Scientist: The target is mitochondrial glutaredoxin-2 from Pteriomorphia.

Target sequence: MGLSSSRVPATLNHPQAKFVQQAVAQNCVVIFSKTTCPFCVQTKEIFRNLGIPYAAVELNNHPQGPEIQNYLADVTQARTVPRVFINGNCIGGASDTKTLHKSGQLLDLVGKCHNPQVEQVRS

Starting minibinder: SNMEVFIGPLAIARIGDNYVVLFNLIIVEGGIETSRPIYALMTKSEFKDFVEEFKKQVGDEEEAYRIIERLMLKSEEAKRKLLREYEEWKRKQQ

This is the structural model for those sequences.
Amino acid sequence: MGLSSSRVPATLNHPQAKFVQQAVAQNCVVIFSKTTCPFCVQTKEIFRNLGIPYAAVELNNHPQGPEIQNYLADVTQARTVPRVFINGNCIGGASDTKTLHKSGQLLDLVGKCHNPQVEQVRS
Amino acid sequence: SNMEVFIGPLAIARIGDNYVVLFNLIIVEGGIETSRPIYALMTKSEFKDFVEEFKKQVGDEEEAYRIIERLMLKSEEAKRKLLREYEEWKRKQQ
């Protein structure tokens, strides 16, 4: 493994890192998507048909969409959409989602999710 | 622009004289689309009214009935699972 120290600091300090981290921490299923992408539509339909909550970040309609996509490419090693996260872990794209769905593993992964909650505690 | 859309029905369980119906609520805001389940507990009369409205939405009576039949859960295990989901969801609304 070659050292990529200049890349690692840039990735860690990427303006969109906090946004992506918060999105995947707050939602069991996060789909980084484009509204015009047929594979993205198909992927959302899989989760909708199963009754599984998701958040889809539509990169073509998000003000920071291009920067988010650049960050995702760095951390997931793929620029394509959809980029699907379950329980904070990237599971891949549309074909990966379909494969997990057909084998029943998609429901298993979702079943392990813990939705984060922020409770206001009296002080 | 903010949009709220209900998608469904997605699953239907007849439980005694009542029906539990699953929908998704889709909210689009700021380039983010969220989807979450919404459940309705319907009496037989309410379900009949729902089916009449669903037929209008589909625009084809036979297709609408075919969709409803396909979504009707058949096994008692599947029905109980949907009922438990409804009950858990309802508790979270309080």
């Amino acid at each position: 493994m070659g050292l990529s120290s200049s890349r690692v600091p840039a990735t860690l300090n990427h303006p969109q890192a906090k946004f992506v981290q918060q999105a995947v921490a707050q939602n069991c299923v996060v789909i980084f998507s484009k509204t015009t992408c047929p594979f993205c539509v198909q992927t959302k339909e899989i989760f909708r048909n199963l009754g599984i909550p998701y958040a889809a970040v539509e990169l073509n309609n998000h003000p920071q969409g291009p920067e988010i996509q650049n960050y995702l490419a760095d951390v997931t090693q793929a620029r394509t959409v959809p980029r699907v996260f379950i329980n904070g872990n990237c599971i891949g794209g549309a074909s990966d989602t379909k494969t997990l769905h057909k084998s029943g593993q998609l429901l298993d992964l979702v079943g392990k999710c813990h939705n984060p909650q922020v409770e206001q505690v009296r002080s | 622009s903010n949009m709220e859309v209900f998608i469904g029905p997605l699953a239907i369980a007849r439980i005694g004289d009542n029906y539990v119906v699953l929908f998704n609520l889709i909210i689009v805001e700021g380039g983010i689309e969220t989807s979450r389940p919404i459940y309705a507990l319907m009496t037989k009369s309410e379900f009949k009214d729902f089916v009449e409205e669903f037929k209008k939405q589909v625009g084809d009576e036979e297709e609408a009935y075919r969709i409803i039949e396909r979504l009707m859960l058949k096994s008692e295990e599947a029905k109980r699972k949907l009922l438990r989901e409804y009950e858990e969801w309802k508790r979270k609304q309080q």

Colleague: The structures and binding effects here are a model's predictions, presumably reasonable but not measured.

Scientist: What do L22I and N24Q do together on the binder's second strand? L22 grazes the target's G51, and N24 hydrogen-bonds to the backbone of target R48.

Colleague: Predicted binding is essentially unchanged, so the start remains the working design. I22 makes no lasting contact, and Q24 only brushes target R48 and G51 through P53. That hydrogen bond seems dispensable here.

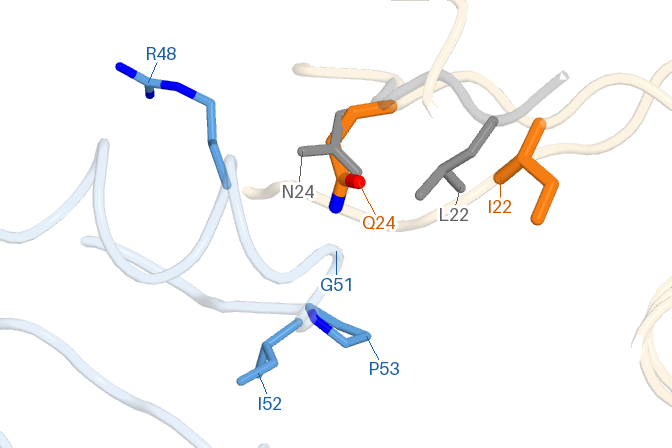
L22I and N24Q near target R48, G51, I52 and P53, with old side chains gray, new ones orange and target residues blue. Throughout, dashed lines are the polar contacts of just the one model drawn; the description keeps to bonds found in a majority of the models.

Scientist: The binder's own K48, in its first helix, has no regular contact with the target. What about K48E?

Colleague: The variant ranks about the same and is set aside. Glutamate doesn't engage the target either, which probably explains why reversing the charge matters so little.

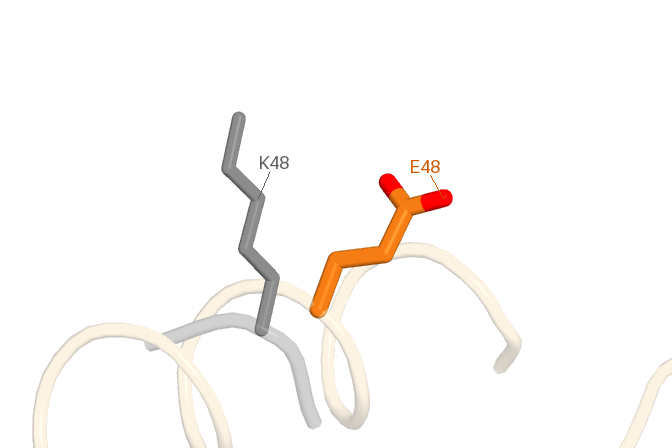
K48E, with no target residue close enough to show.

Scientist: And I26V? That second-strand isoleucine lightly touches target R48 and Y54.

Colleague: It is predicted to bind more weakly, and the model cannot place the binder reliably. Valine is a carbon shorter, so it may offer less support to the interface or the binder's own sheet.

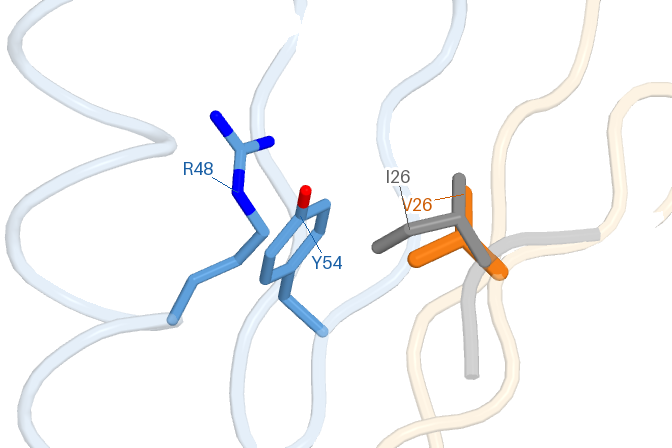
I26V beside target R48 and Y54.

Scientist: Suppose N24L is paired with I32V. N24 has its hydrogen bond to target R48, while I32, on the third strand, rests against target F19.

Colleague: The modelled interaction gets much weaker, with no trustworthy arrangement of the complex. Leucine cannot form that side-chain bond and valine has less reach, but their effects can't be separated.

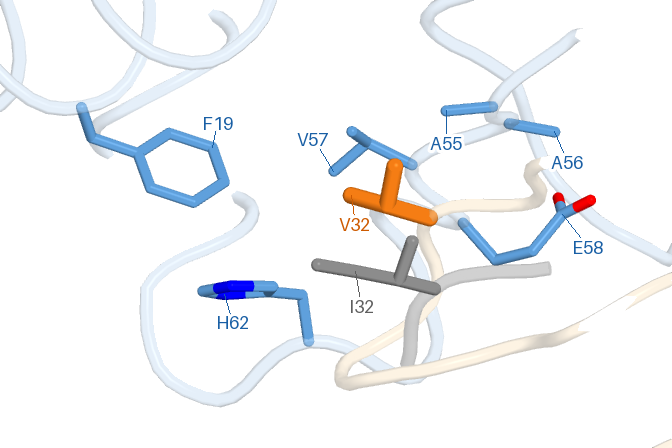
I32V laid onto the earlier pose, near target F19, A55 to E58 and H62.

Scientist: How about L10F with I26F? L10, on the first strand, skims target R48 and N49, and I26 skims R48 and Y54.

Colleague: The pair ranks worse, and its placement is uncertain. The rings may be awkward to accommodate beside the target's R48, though either mutation could be responsible.

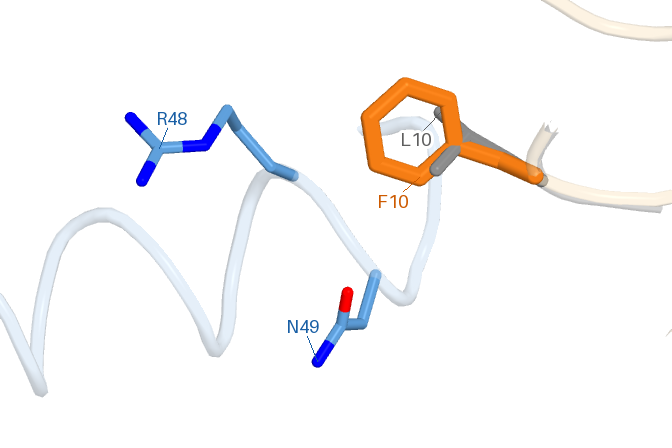
L10F laid onto the earlier pose, beside target R48 and N49.

Scientist: K92, in the binder's third helix, makes no consistent target contact. Does K92R change anything?

Colleague: Predicted binding stays about level, so we keep the start. Arginine preserves the charge and just reaches target Q117. Binder N24 loses its hydrogen bond, again at no evident cost.

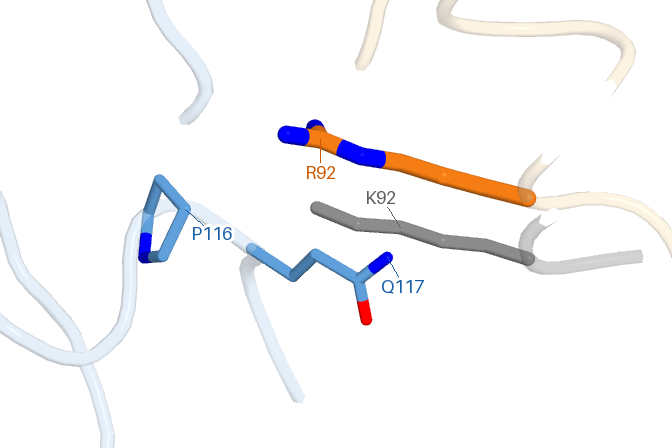
K92R near target P116 and Q117.

Scientist: What happens with L10Q, replacing the leucine that skims target R48 and N49?

Colleague: This variant is predicted to bind much more tightly and becomes the working design. Q10 hydrogen-bonds to target E45 and N49 and lies against R48 and N49. An amide can donate and accept hydrogen bonds, which likely suits this polar helix surface better than leucine or phenylalanine. Binder N24 also settles against R48, and I32 against target V57 and V121.

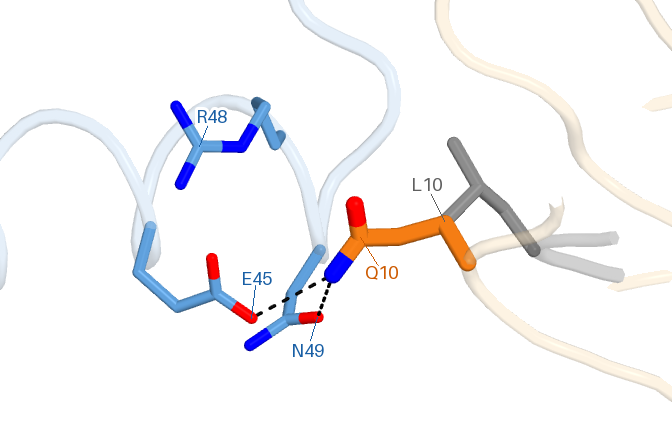
L10Q with target E45, R48 and N49.

Scientist: Then take Q10I, at the glutamine now bonded to target E45 and N49.

Colleague: It ranks far worse. Isoleucine still touches N49 but cannot make those hydrogen bonds. Binder I7 gains contact with target R48, while I32 leaves V57 and P37 leaves G51. That supports a preference for a polar side chain at position 10.

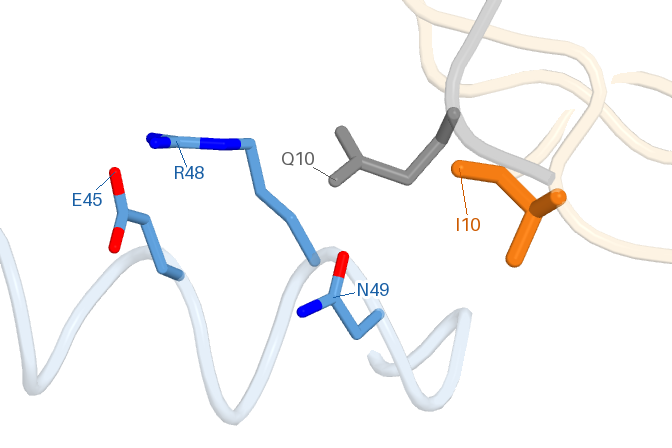
Q10I with target E45, R48 and N49.

Scientist: And N24F with P37V? N24 lies against target R48, and the third strand's P37 against target G51 and P53.

Colleague: Together they are predicted to weaken binding greatly. F24 spreads over target R48 and G51 through Y54, and V37 retains P53. But the binder moves, and Q10 loses its hydrogen bonds. The added contact may come at the expense of the overall fit.

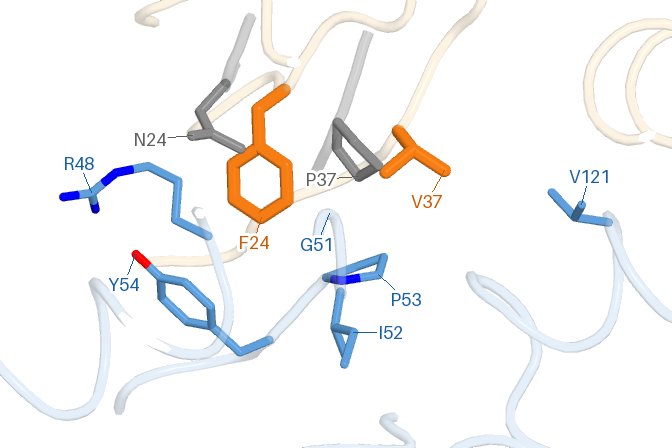
N24F and P37V with target R48, G51 to Y54 and V121.

Scientist: What if P37N accompanies E85S? P37 sits against target G51 and P53, and E85, in the third helix, grazes target L50.

Colleague: The modelled interaction is far weaker. N37 only brushes G51, S85 has no regular partner, and the binder shifts, breaking Q10's hydrogen bonds. Proline's compact ring may fit that target loop better, although E85S could contribute.

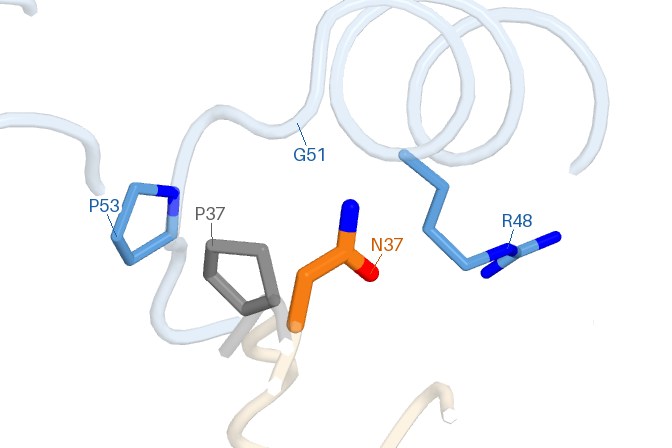
P37N near target R48, G51 and P53.

Scientist: M3 is in a loop at the binder's beginning, without any stable target contact. How does M3F fare?

Colleague: It ranks much worse. F3 doesn't engage the target either, yet the binder is displaced. Q10 loses its bond to target E45, and I32 leaves V57 and V121. The contacts don't explain why this mutation moves it.

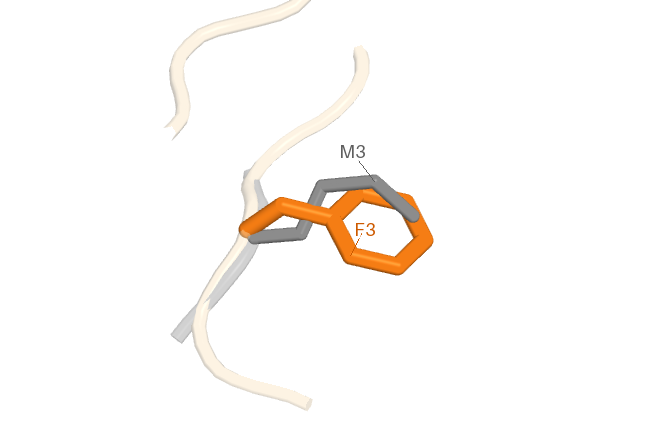
M3F, with no target residue close enough to show.

Scientist: What about E63K, in the binder's second helix? That glutamate has no persistent partner on the target.

Colleague: Predicted binding hardly differs, and the working design stays. Lysine finds no partner either, so the charge here probably matters little.

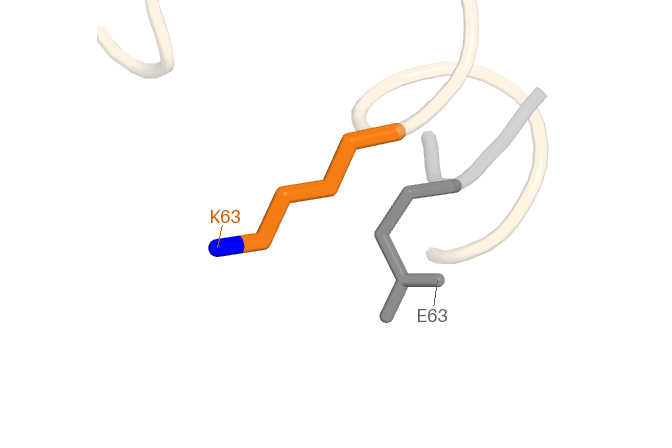
E63K, with no target residue near enough to draw.

Scientist: Consider N24S and E29D on the second strand. N24 leans on target R48, and E29 just reaches target Q120.

Colleague: The variant is predicted to bind more weakly. S24 still touches R48, while D29 loses touch with the target. Binder E33 loses its salt bridge to R48, and Q10 its contacts with E45 and R48. Shorter side chains may loosen this network, but neither mutation is isolated.

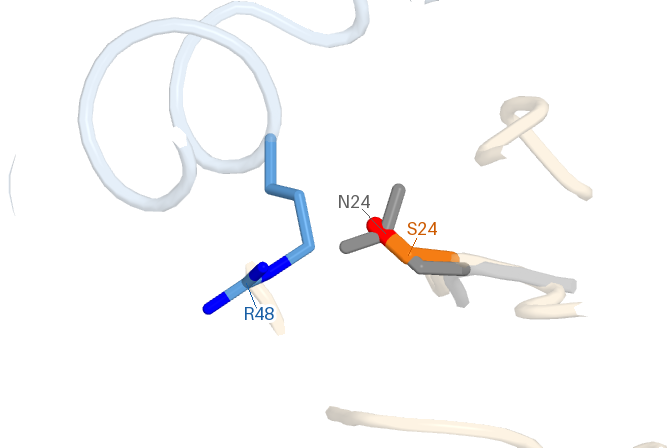
N24S beside target R48.

Scientist: And E33A? This third-strand glutamate forms salt bridges with target K44 and R48, hydrogen-bonds to and lies against Y54, and pairs its backbone with A56. It is also near the target's like-charged E58.

Colleague: The modelled interaction gets far weaker, and no dependable binding position emerges. Alanine could keep the backbone pairing, so the loss probably reflects the missing carboxylate. Its attractions appear to outweigh any repulsion from E58.

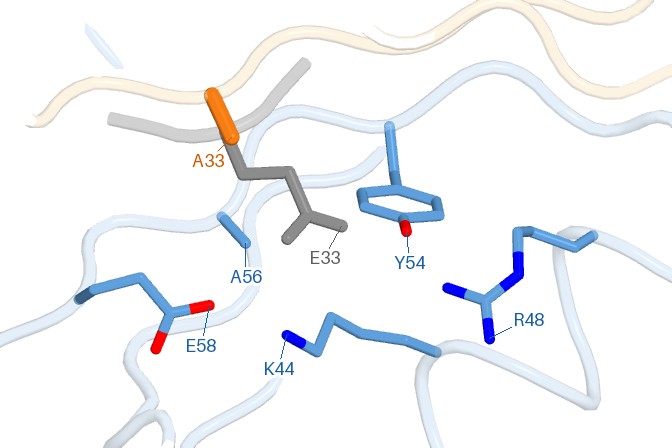
E33A laid onto the earlier pose, with target K44, R48, Y54, A56 and E58.

Scientist: What comes of G8D with L41S? They sit on the binder's first and third strands, and neither original residue holds a target contact.

Colleague: The pair is predicted to strengthen binding greatly, and this is now the working design. D8 forms a salt bridge with target R48, while S41 stays uninvolved in direct contacts. The binder repositions, bringing L22 against target R122 and letting E85 form a salt bridge with it. Q10 gives up its hydrogen bonds and its contact with R48. Better charge pairing plausibly compensates, but the credit belongs to the pair.

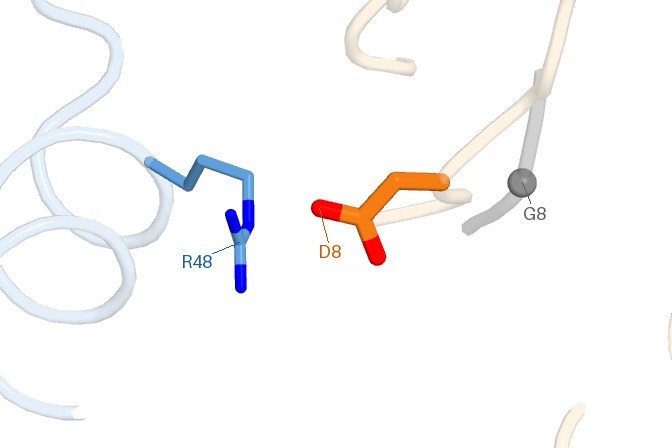
G8D beside target R48.

Scientist: How about A11Q with Y39M? Both original residues, on the first and third strands, brush target R122.

Colleague: The ranking is much the same, so they aren't carried forward. Q11 still brushes R122, and M39 rests against target V121. Binder D8 loses its salt bridge, suggesting either that the new contact compensates or that the bridge alone doesn't explain the earlier gain.

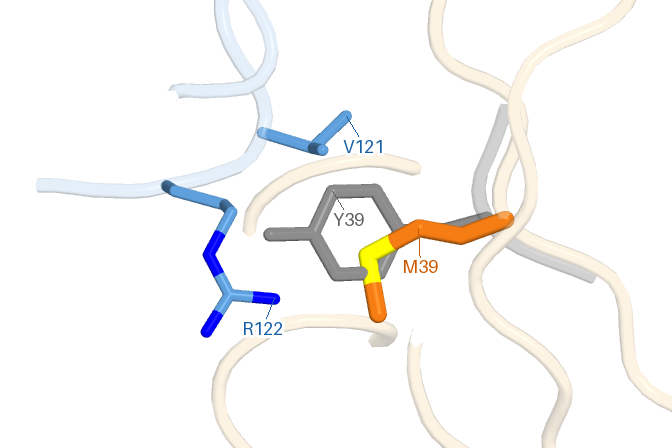
Y39M near target V121 and R122.

Scientist: And L22K with I32E? L22 now lies against target R122, and I32 lightly touches target A56 and H62.

Colleague: Predicted binding is much weaker, and the model can't settle on a placement. Lysine could repel R122, and glutamate could repel the target's nearby E58, but without a reliable structure these are guesses.

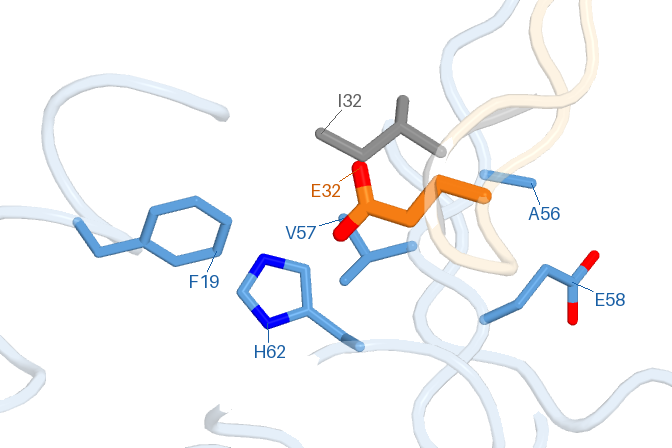
I32E laid onto the earlier pose, near target F19, A56, V57, E58 and H62.

Scientist: What about I32K with P37Y? I32 grazes target A56 and H62, while P37 nestles against G51 and P53.

Colleague: That variant ranks far worse. The binder adopts a different position, where neither new side chain keeps contact with the target. A charge at 32 or a bulky ring at 37 may disturb the third strand's fit.

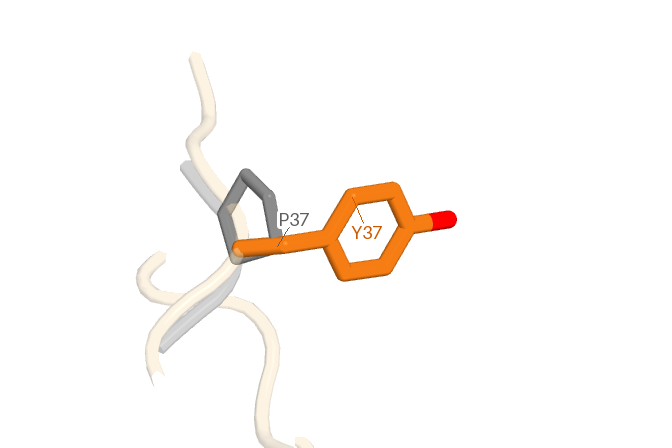
P37Y with the old binder laid onto the new pose and no target residue close enough to show.

Scientist: Which design comes out best overall?

Colleague: The one carrying G8D, L10Q and L41S. It ranks far better than the start, and its interface is predicted with confidence.

Final sequence: SNMEVFIDPQAIARIGDNYVVLFNLIIVEGGIETSRPIYASMTKSEFKDFVEEFKKQVGDEEEAYRIIERLMLKSEEAKRKLLREYEEWKRKQQ

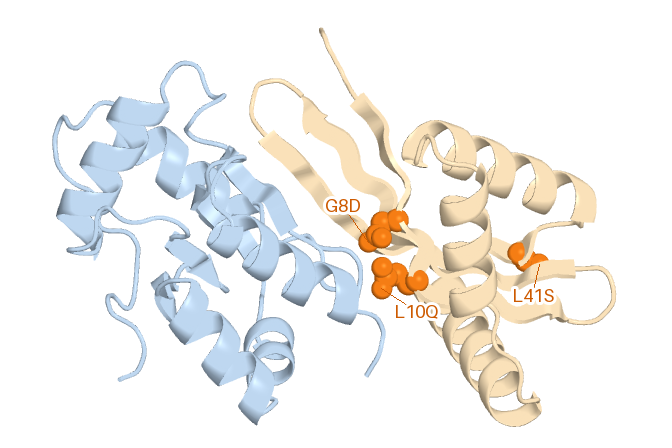
The whole final complex, with the target pale blue, the binder pale orange and side chains that differ from the start as orange spheres.

Scientist: So what does this target want from a binder?

Colleague: The predictions favor a strand laid along the target's own, with binder G31, E33 and S35 pairing their backbones with target E58, A56 and Y54, and T34 resting on A55. The clearest side-chain preference is glutamate at binder position 33, facing target K44, R48 and Y54.

Around target R48, they favor aspartate at binder position 8, asparagine at 24 and isoleucine at 26, though D8 appears only alongside S41. Glutamine beats the hydrophobic residues tried at 10, even though its hydrogen bonds don't persist in the final design. Near the target's tail, binder L22 and E85 meet R122, and K92 touches E119.

The predictions also favor keeping binder I32 and P37, although every replacement there comes with another mutation. They argue against removing E33's carboxylate, shortening I26 or putting phenylalanine at 3, and more tentatively against rings at 24 or 26 and charges at 22 or 32. Reversing charges away from the interface, at binder positions 48 and 63, brings no predicted gain.